The target was proteasome assembly chaperone 3 from Chlorophyta.

Target sequence: MAEAFPLRTQQFEATIAGVTTSFLLTAYADRILVVATQLGTLGTVLQARAEAALDSPASYSVDALLGRRGEPALDLAARRLAEELAAAGCRRPLLLCLGLREHSLAVVRPLVEAVLSHPVW

Starting nanobody, numbered sequentially: QVKLEESGGGLVQAGGSLRLSCAASGRTFSILDMGWFRQTPGKERELVAAILWQLGLTHYADSVKGRFTISRDNAKSTVYLQMNSLKPEDTAVYYCAALLLTSLSYYWGPGTQVTVSS

Folding the sequences together gives this model.
């Protein structure tokens, strides 16, 4: 009876590149939401979806829905997570909200590993 | 912290319509997601509809798709649930909920009863 939330959800904190980072992962019927924030803001919001059919090599589109475009480290995070969703059989698009102090691989790599350690798919 | 206040619940005949409102006050600028959950006695609370605040992206439970519509008024920090073609199985306590970016925690309203009679 102590169920606090009715959706598959993982909420945790981790230190990413020396900064306390809050994570929320939630599985909706039509998408996977991942929030990682150091600033208490949405920051950049990316949507990643597989373009290929199940029986084709995966191809992913990544669209910035909010925030700056052309951020290679953030695009890599979105593509890496989308690959893992597809590998687990999840067809739902990823919605990734990153409120980070710095948009670098030094941040993105441990961030991605933290997310993958707490799957909701 | 936000405060949530629901309104618009009540008794309605099957096939009828009802409109729920939920006004948020307090630190509303940090709302990430806002929407409605419902619960019947003896069952777990389930998502009905939600809207990702800044993007306007909506989510619906399969059981209400096509019948229910969620919308928002940013200026009033208010979310609405238009419920059409109501069925007796829609009878439940409907809870407004808001997910805040700053705490990544859900805040819940006190709930409003919706009863659909046959």
């Amino acid at each position: 009876m102590a169920e606090a939330f009715p959706l598959r959800t993982q909420q945790f904190e981790a230190t990413i590149a020396g900064v306390t980072t809050s994570f929320l992962l939630t599985a909706y019927a039509d998408r996977i939401l991942v929030v990682a924030t150091q600033l208490g803001t949405l920051g950049t919001v990316l949507q990643a979806r597989a373009e290929a059919a199940l029986d084709s090599p995966a191809s992913y589109s990544v669209d910035a829905l909010l925030g700056r475009r052309g951020e290679p480290a953030l695009d890599l995070a979105a593509r890496r997570l989308a690959e893992e969703l597809a590998a687990a059989g999840c067809r739902r698009p990823l919605l990734l909200c990153l409120g980070l102090r710095e948009h670098s691989l030094a941040v993105v790599r441990p961030l991605v590993e933290a997310v993958l350690s707490h799957p909701v798919w | 912290q936000v405060k949530l206040e629901e309104s618009g619940g009540g008794l309605v005949q099957a096939g009828g319509s009802l409109r729920l409102s939920c006004a948020a006050s307090g630190r509303t600028f940090s709302i990430l997601d806002m929407g409605w959950f419902r619960q019947t006695p003896g069952k777990e609370r389930e998502l009905v509809a939600a809207i990702l605040w800044q993007l306007g992206l909506t989510h619906y439970a399969d059981s209400v798709k096509g019948r229910f519509t969620i919308s928002r008024d940013n200026a009033k920090s208010t979310v609405y649930l238009q419920m059409n073609s109501l069925k007796p199985e829609d009878t439940a306590v409907y809870y407004c909920a808001a997910l805040l970016l700053t705490s990544l925690s859900y805040y819940w309203g006190p709930g409003t009863q919706v009863t659909v009679s046959s």

Every structure, and every judgment of whether a change helped, hurt or preserved binding, was computed rather than measured.

The first variant changed Leu99 to Lys and Leu104 to Val in the binder's CDR3. Both leucines touched target Leu24, and Leu104 also met target Ser22 and Phe23 and made a backbone hydrogen bond to Gln11. Predicted binding was reduced. No reliable pose emerged, so either a charge beside a hydrophobic residue or valine's shorter reach could have been responsible.

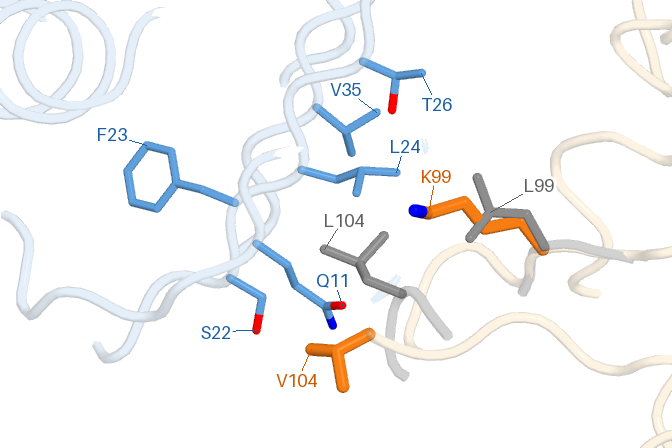
Leu99 to Lys and Leu104 to Val, overlaid on the earlier pose near target Gln11, Phe23 and Leu24, with old side chains gray, new ones orange and target residues blue. Throughout, dashed lines are the polar contacts of just the one model drawn; the text follows the consensus of the predictions, so the two can differ.

In CDR2, the next variant changed Leu55 to Phe, where leucine rested against target Leu65. It underperformed in silico. Its placement was uncertain, but a rigid ring may have fitted less easily than a branched aliphatic chain.

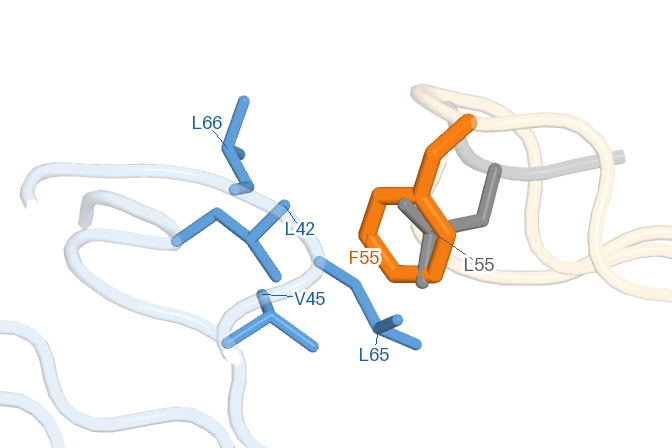
Leu55 to Phe, with target Leu42, Val45, Leu65 and Leu66.

Back in CDR3 came Leu99 to Met and Ser103 to Asn. The leucine touched target Leu24, and the serine made a backbone hydrogen bond to target Gln11. Predicted affinity increased, and this variant became the incumbent, the design on which further changes were made. Both contacts persisted. Flexible methionine may have settled better against Leu24, though neither change was tested alone.

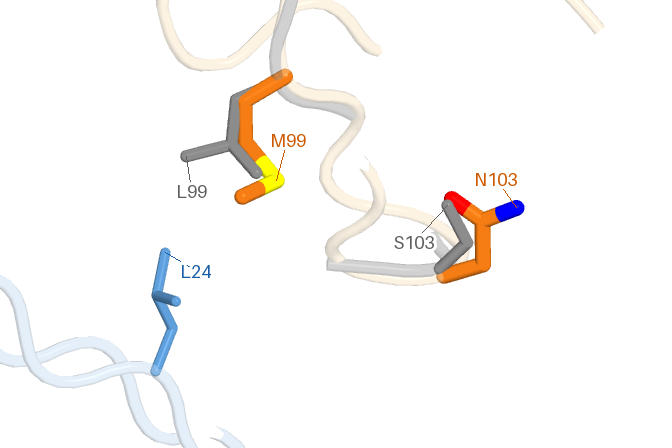
Leu99 to Met and Ser103 to Asn, with target Leu24.

Changing Leu52 to Gly removed a CDR2 side chain that only grazed target Leu95. The predicted effect was strongly negative, and no dependable pose was found. So faint a contact hardly explained the loss; perhaps leucine supported the loop's shape, which glycine would loosen.

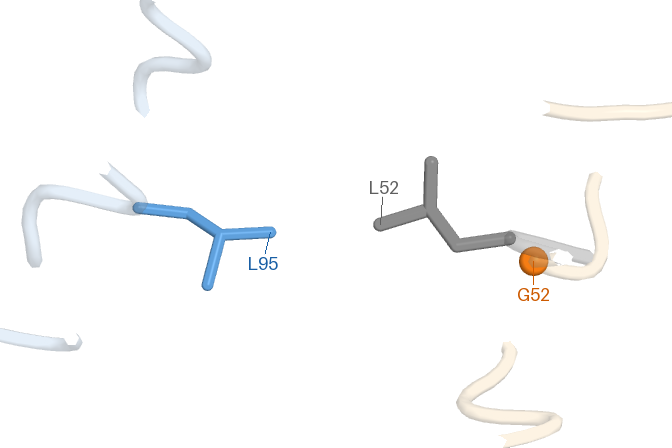
Leu52 to Gly, overlaid on the earlier pose beside target Leu95.

In CDR1, Asp33 to Glu lengthened a residue that hydrogen-bonded to target Tyr28. The modelled interface improved, and the change was kept. Glutamate made the same bond with the same charge, so its extra methylene probably offered a more comfortable reach.

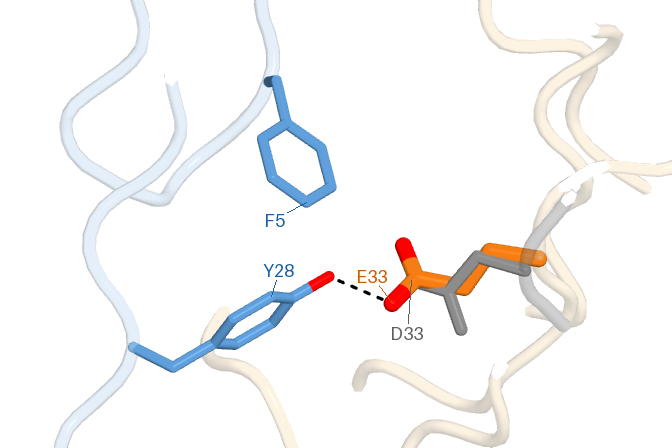
Asp33 to Glu, with target Phe5 and Tyr28.

Next came His59 to Lys, at a CDR2 residue that lay against target Tyr28 and Arg31 and hydrogen-bonded to Asp30. Predicted affinity decreased. The pose shifted, lysine kept only Tyr28, and binder Leu57 traded target Leu95 for Arg31. Histidine's ring apparently combined packing and hydrogen bonding in a way the flexible amine could not.

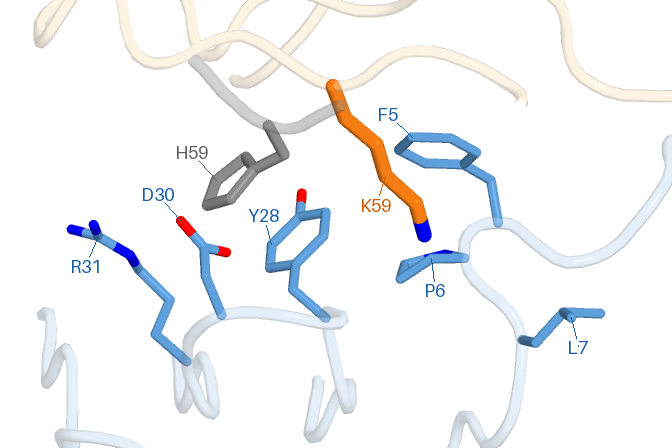
His59 to Lys, with target Tyr28, Asp30 and Arg31.

Another variant changed binder Leu55 to Tyr; in the incumbent, this leucine touched target Leu66. Predicted binding was sharply reduced, with no trustworthy pose. Taken with the phenylalanine result, this suggested that aromatic bulk suited the site poorly, and that a hydroxyl among hydrophobic neighbours offered no remedy.

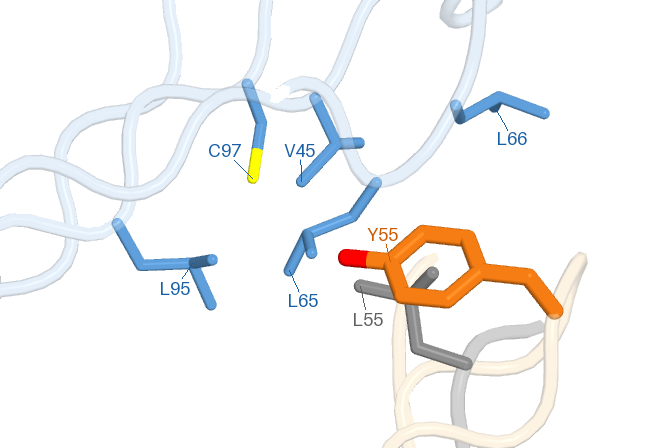
Leu55 to Tyr, with target Val45, Leu65, Leu66 and Leu95.

Next door, Gln54 to Tyr replaced a side chain lying on target Leu42. The variant underperformed the incumbent in silico. Tyrosine still met Leu42, while binder Leu55 gained target Leu65 and binder Leu57 lost target Leu95. The larger ring may have nudged CDR2 into a less favorable arrangement.

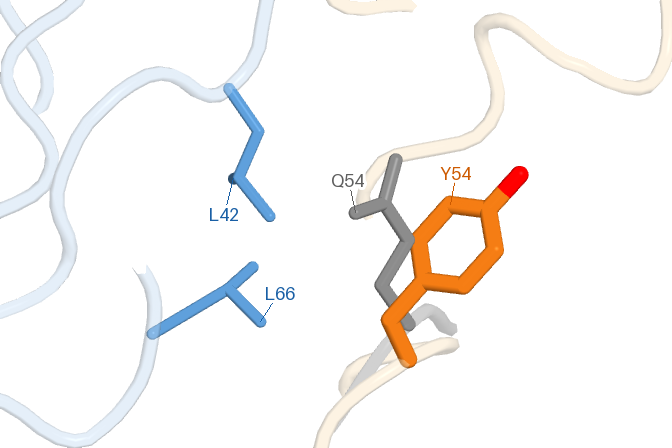
Gln54 to Tyr, with target Leu42 and Leu66.

In CDR3, Tyr106 to Arg exchanged a ring that leaned on target Phe5 for a long, charged chain. Predicted affinity increased greatly, making this the incumbent. Arginine only brushed target Thr9 and Leu24, but binder Leu32 now reached target Val35, and binder His59 gained a hydrogen bond to target Arg31. Arginine's own contacts did not explain the gain, which may have come from how the whole binder sat.

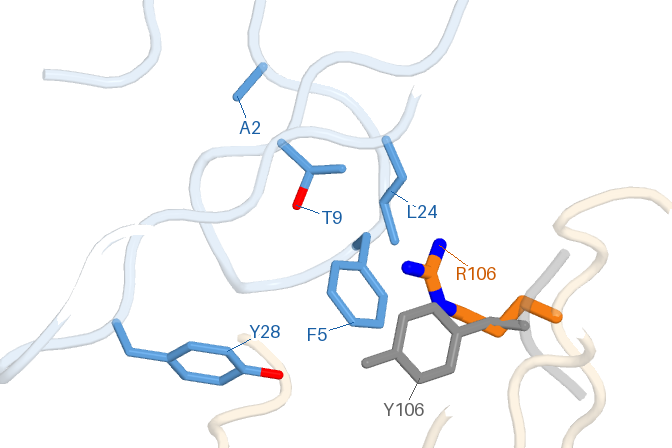
Tyr106 to Arg, with target Phe5, Thr9 and Leu24.

Thr58 to Arg altered a CDR2 residue at the fringe of target Asp30 and Arg31. Predicted binding was essentially unchanged, so threonine stayed. Arginine remained just as peripheral, suggesting that this side chain contributed little.

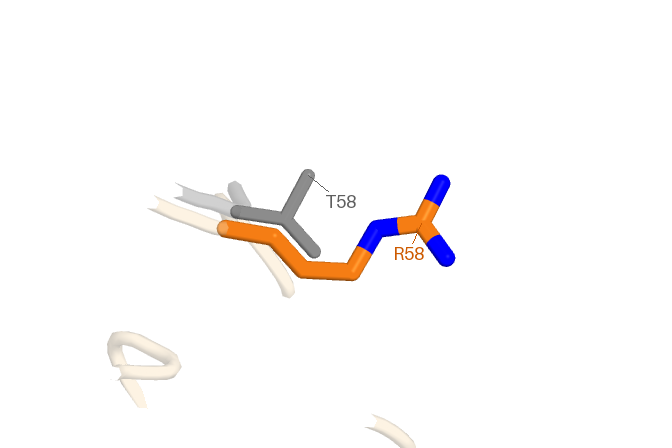
Thr58 to Arg, with no target residue near enough to be drawn.

The following variant paired Glu33 to Arg with Leu57 to Phe. The binder's glutamate hydrogen-bonded to target Tyr28, and its leucine touched target Leu95. The predicted effect was about neutral, and the incumbent stood. Arginine bonded to target Thr26 and Tyr28, and phenylalanine met target Arg31, Leu65 and Leu95, while binder His59 lost its bond to Arg31. Hydrogen bonding may have mattered more than charge at position 33, although the two changes could have offset each other.

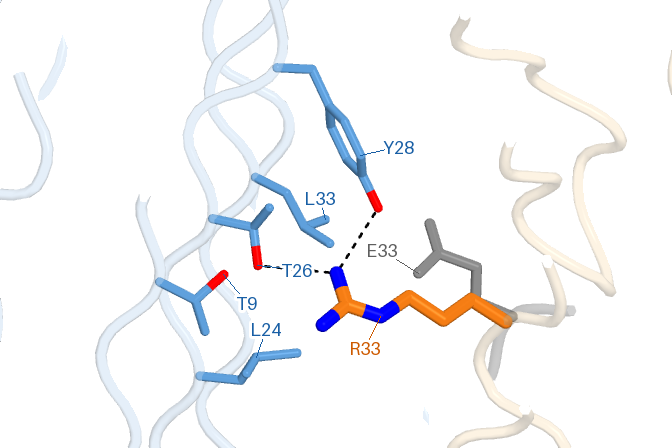
Glu33 to Arg, with target Thr26 and Tyr28.

Binder Leu55 to Lys put a charge where leucine now touched target Val45. The modelled interface deteriorated badly. Lysine contacted target Leu65 and Leu66 and hydrogen-bonded to the Leu65 backbone. Other contacts formed too, but binder Leu32 and Gln54 lost target Val35 and Leu42, respectively. The new bonds probably could not repay the cost of placing a charge in a hydrophobic patch.

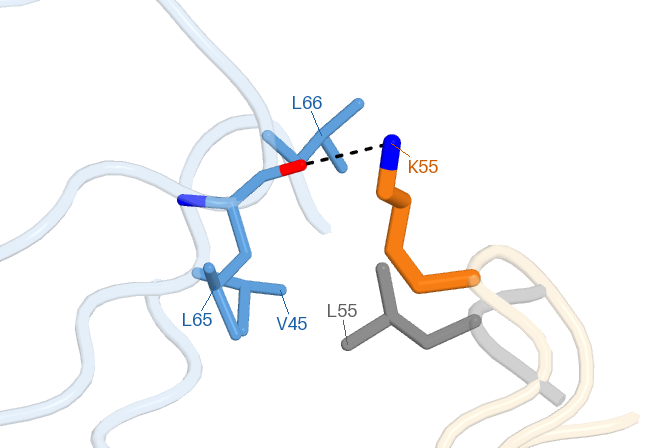
Leu55 to Lys, with target Val45, Leu65 and Leu66.

Then came Leu104 to Val with Arg106 to Tyr, both in CDR3. The leucine covered target Ser22, Phe23 and Leu24 and had a backbone bond to Gln11, while the arginine skimmed target Thr9 and Leu24. Predicted affinity decreased steeply, and the binder could not be placed reliably. Undoing the earlier gain at 106 might alone have accounted for this, leaving valine's part unresolved.

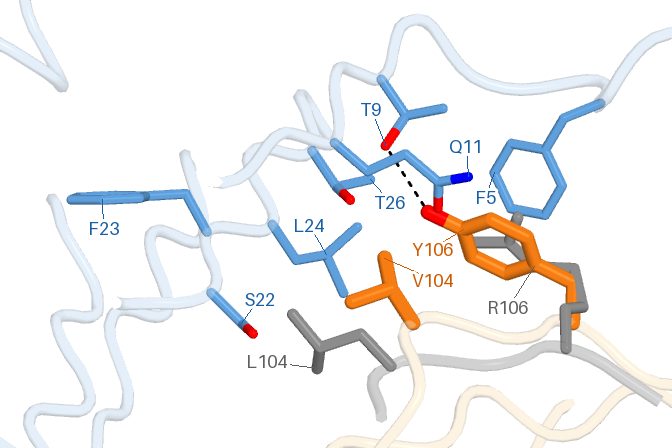
Leu104 to Val and Arg106 to Tyr, with target Phe5, Gln11, Phe23 and Leu24.

Binder Arg106 to Asn shortened that same residue at the edge of target Thr9 and Leu24. This variant heavily underperformed in silico. Asparagine grazed target Glu3 and Phe5, and binder Glu33 and Ala50 picked up Phe5. However, binder Leu47 lost target Tyr28, and His59 lost its bonds to target Asp30 and Arg31. Since tyrosine had also fared worse, arginine's length or charge seemed to matter, beyond simply removing a ring.

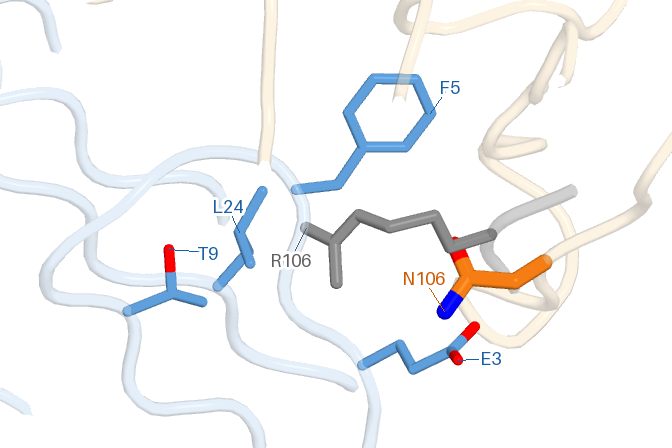
Arg106 to Asn, with target Glu3, Phe5, Thr9 and Leu24.

Met99 to Ile was combined with Thr102 to Gly in CDR3. Methionine lay on target Leu24, and threonine scarcely reached target Gly40. Predicted binding improved, and both changes entered the incumbent. Isoleucine kept Leu24, and glycine lightly met target Ser22, Thr37 and Gly40. Binder Leu104 gained target Val35 and Thr37, the backbone bond to target Gln11 passed from Leu104 to Asn103, and His59 lost its bond to target Arg31. Glycine may have let the loop settle closer, but isoleucine could equally have contributed.

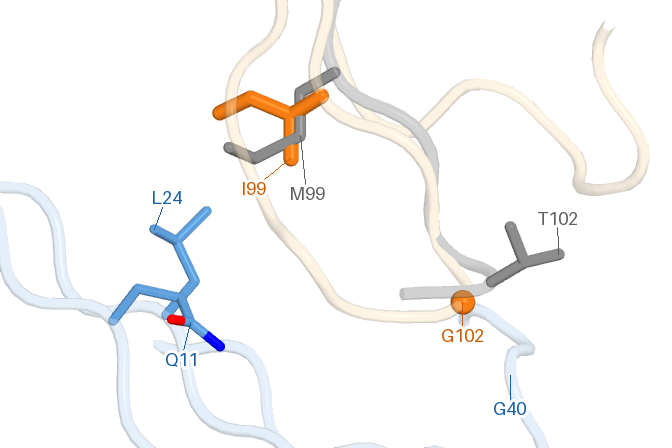
Met99 to Ile and Thr102 to Gly, with target Gln11, Leu24 and Gly40.

Binder Leu104 to Trp enlarged the residue spanning target Ser22, Phe23, Leu24, Val35 and Thr37. The predicted effect was large and negative. Tryptophan kept those partners, added target Gln11 and bonded to the Phe23 backbone. Despite further gains elsewhere, binder Leu32, Ile99 and Asn103 lost their respective contacts with target Val35, Leu24 and Gln11. The bulky ring probably crowded out its neighbours.

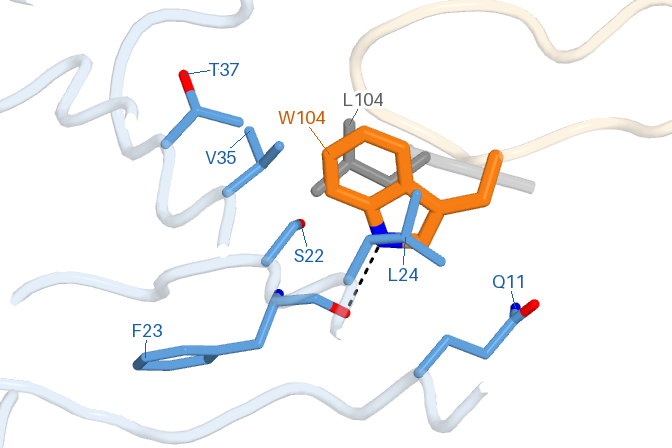
Leu104 to Trp, with target Gln11, Phe23, Leu24, Val35 and Thr37.

Leu32 to Gly and Leu52 to Pro replaced binder leucines resting on target Val35 and Leu33, respectively. Predicted binding was greatly reduced, and no convincing pose remained. Lost hydrophobic packing or distorted loops were plausible causes, but the two changes could not be separated.

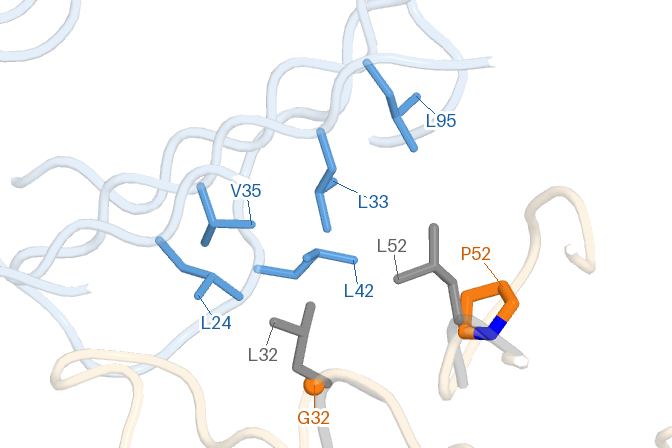
Leu32 to Gly and Leu52 to Pro, overlaid on the earlier pose near target Leu33 and Val35.

The best design therefore carried Asp33 to Glu, Leu99 to Ile, Thr102 to Gly, Ser103 to Asn and Tyr106 to Arg. It far outperformed the starting nanobody in silico, and its interface was predicted with confidence.

Final sequence: QVKLEESGGGLVQAGGSLRLSCAASGRTFSILEMGWFRQTPGKERELVAAILWQLGLTHYADSVKGRFTISRDNAKSTVYLQMNSLKPEDTAVYYCAAILLGNLSRYWGPGTQVTVSS

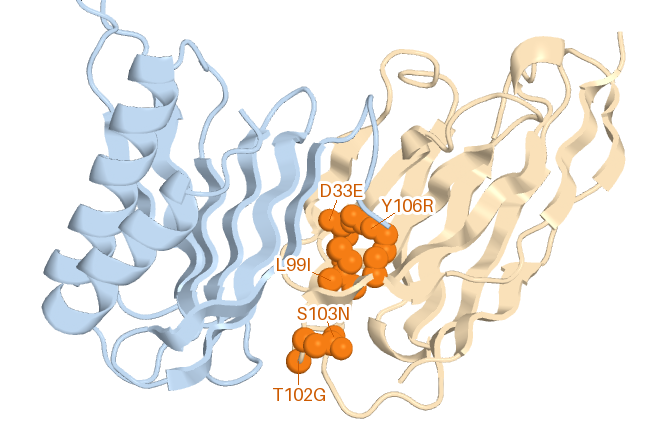
The final complex, with the target pale blue, the binder pale orange and side chains that differ from the start as orange spheres.

Against this target, the predictions favored medium-sized aliphatic side chains on the exposed strands: binder Leu32 on target Val35, Leu52 on Leu33, Ile99 on Leu24, and Leu104 across Ser22 to Leu24, Val35 and Thr37. Around them, binder Phe37 and Leu47 covered target Leu7, while binder Gln54 and Leu101 met target Leu42. The favored polar links ran from binder Glu33 to target Tyr28, from His59 to Asp30, and from Asn103, by a backbone bond, to Gln11. Arginine was preferred at binder position 106 despite little direct contact, as was glycine at 102 together with isoleucine at 99.

The predictions disfavored aromatic rings at binder positions 54 and 55, tryptophan at 104, lysine at 55 or 59, and stripping the side chain from 52. Added contacts did not reliably raise predicted affinity, particularly when they displaced existing packing.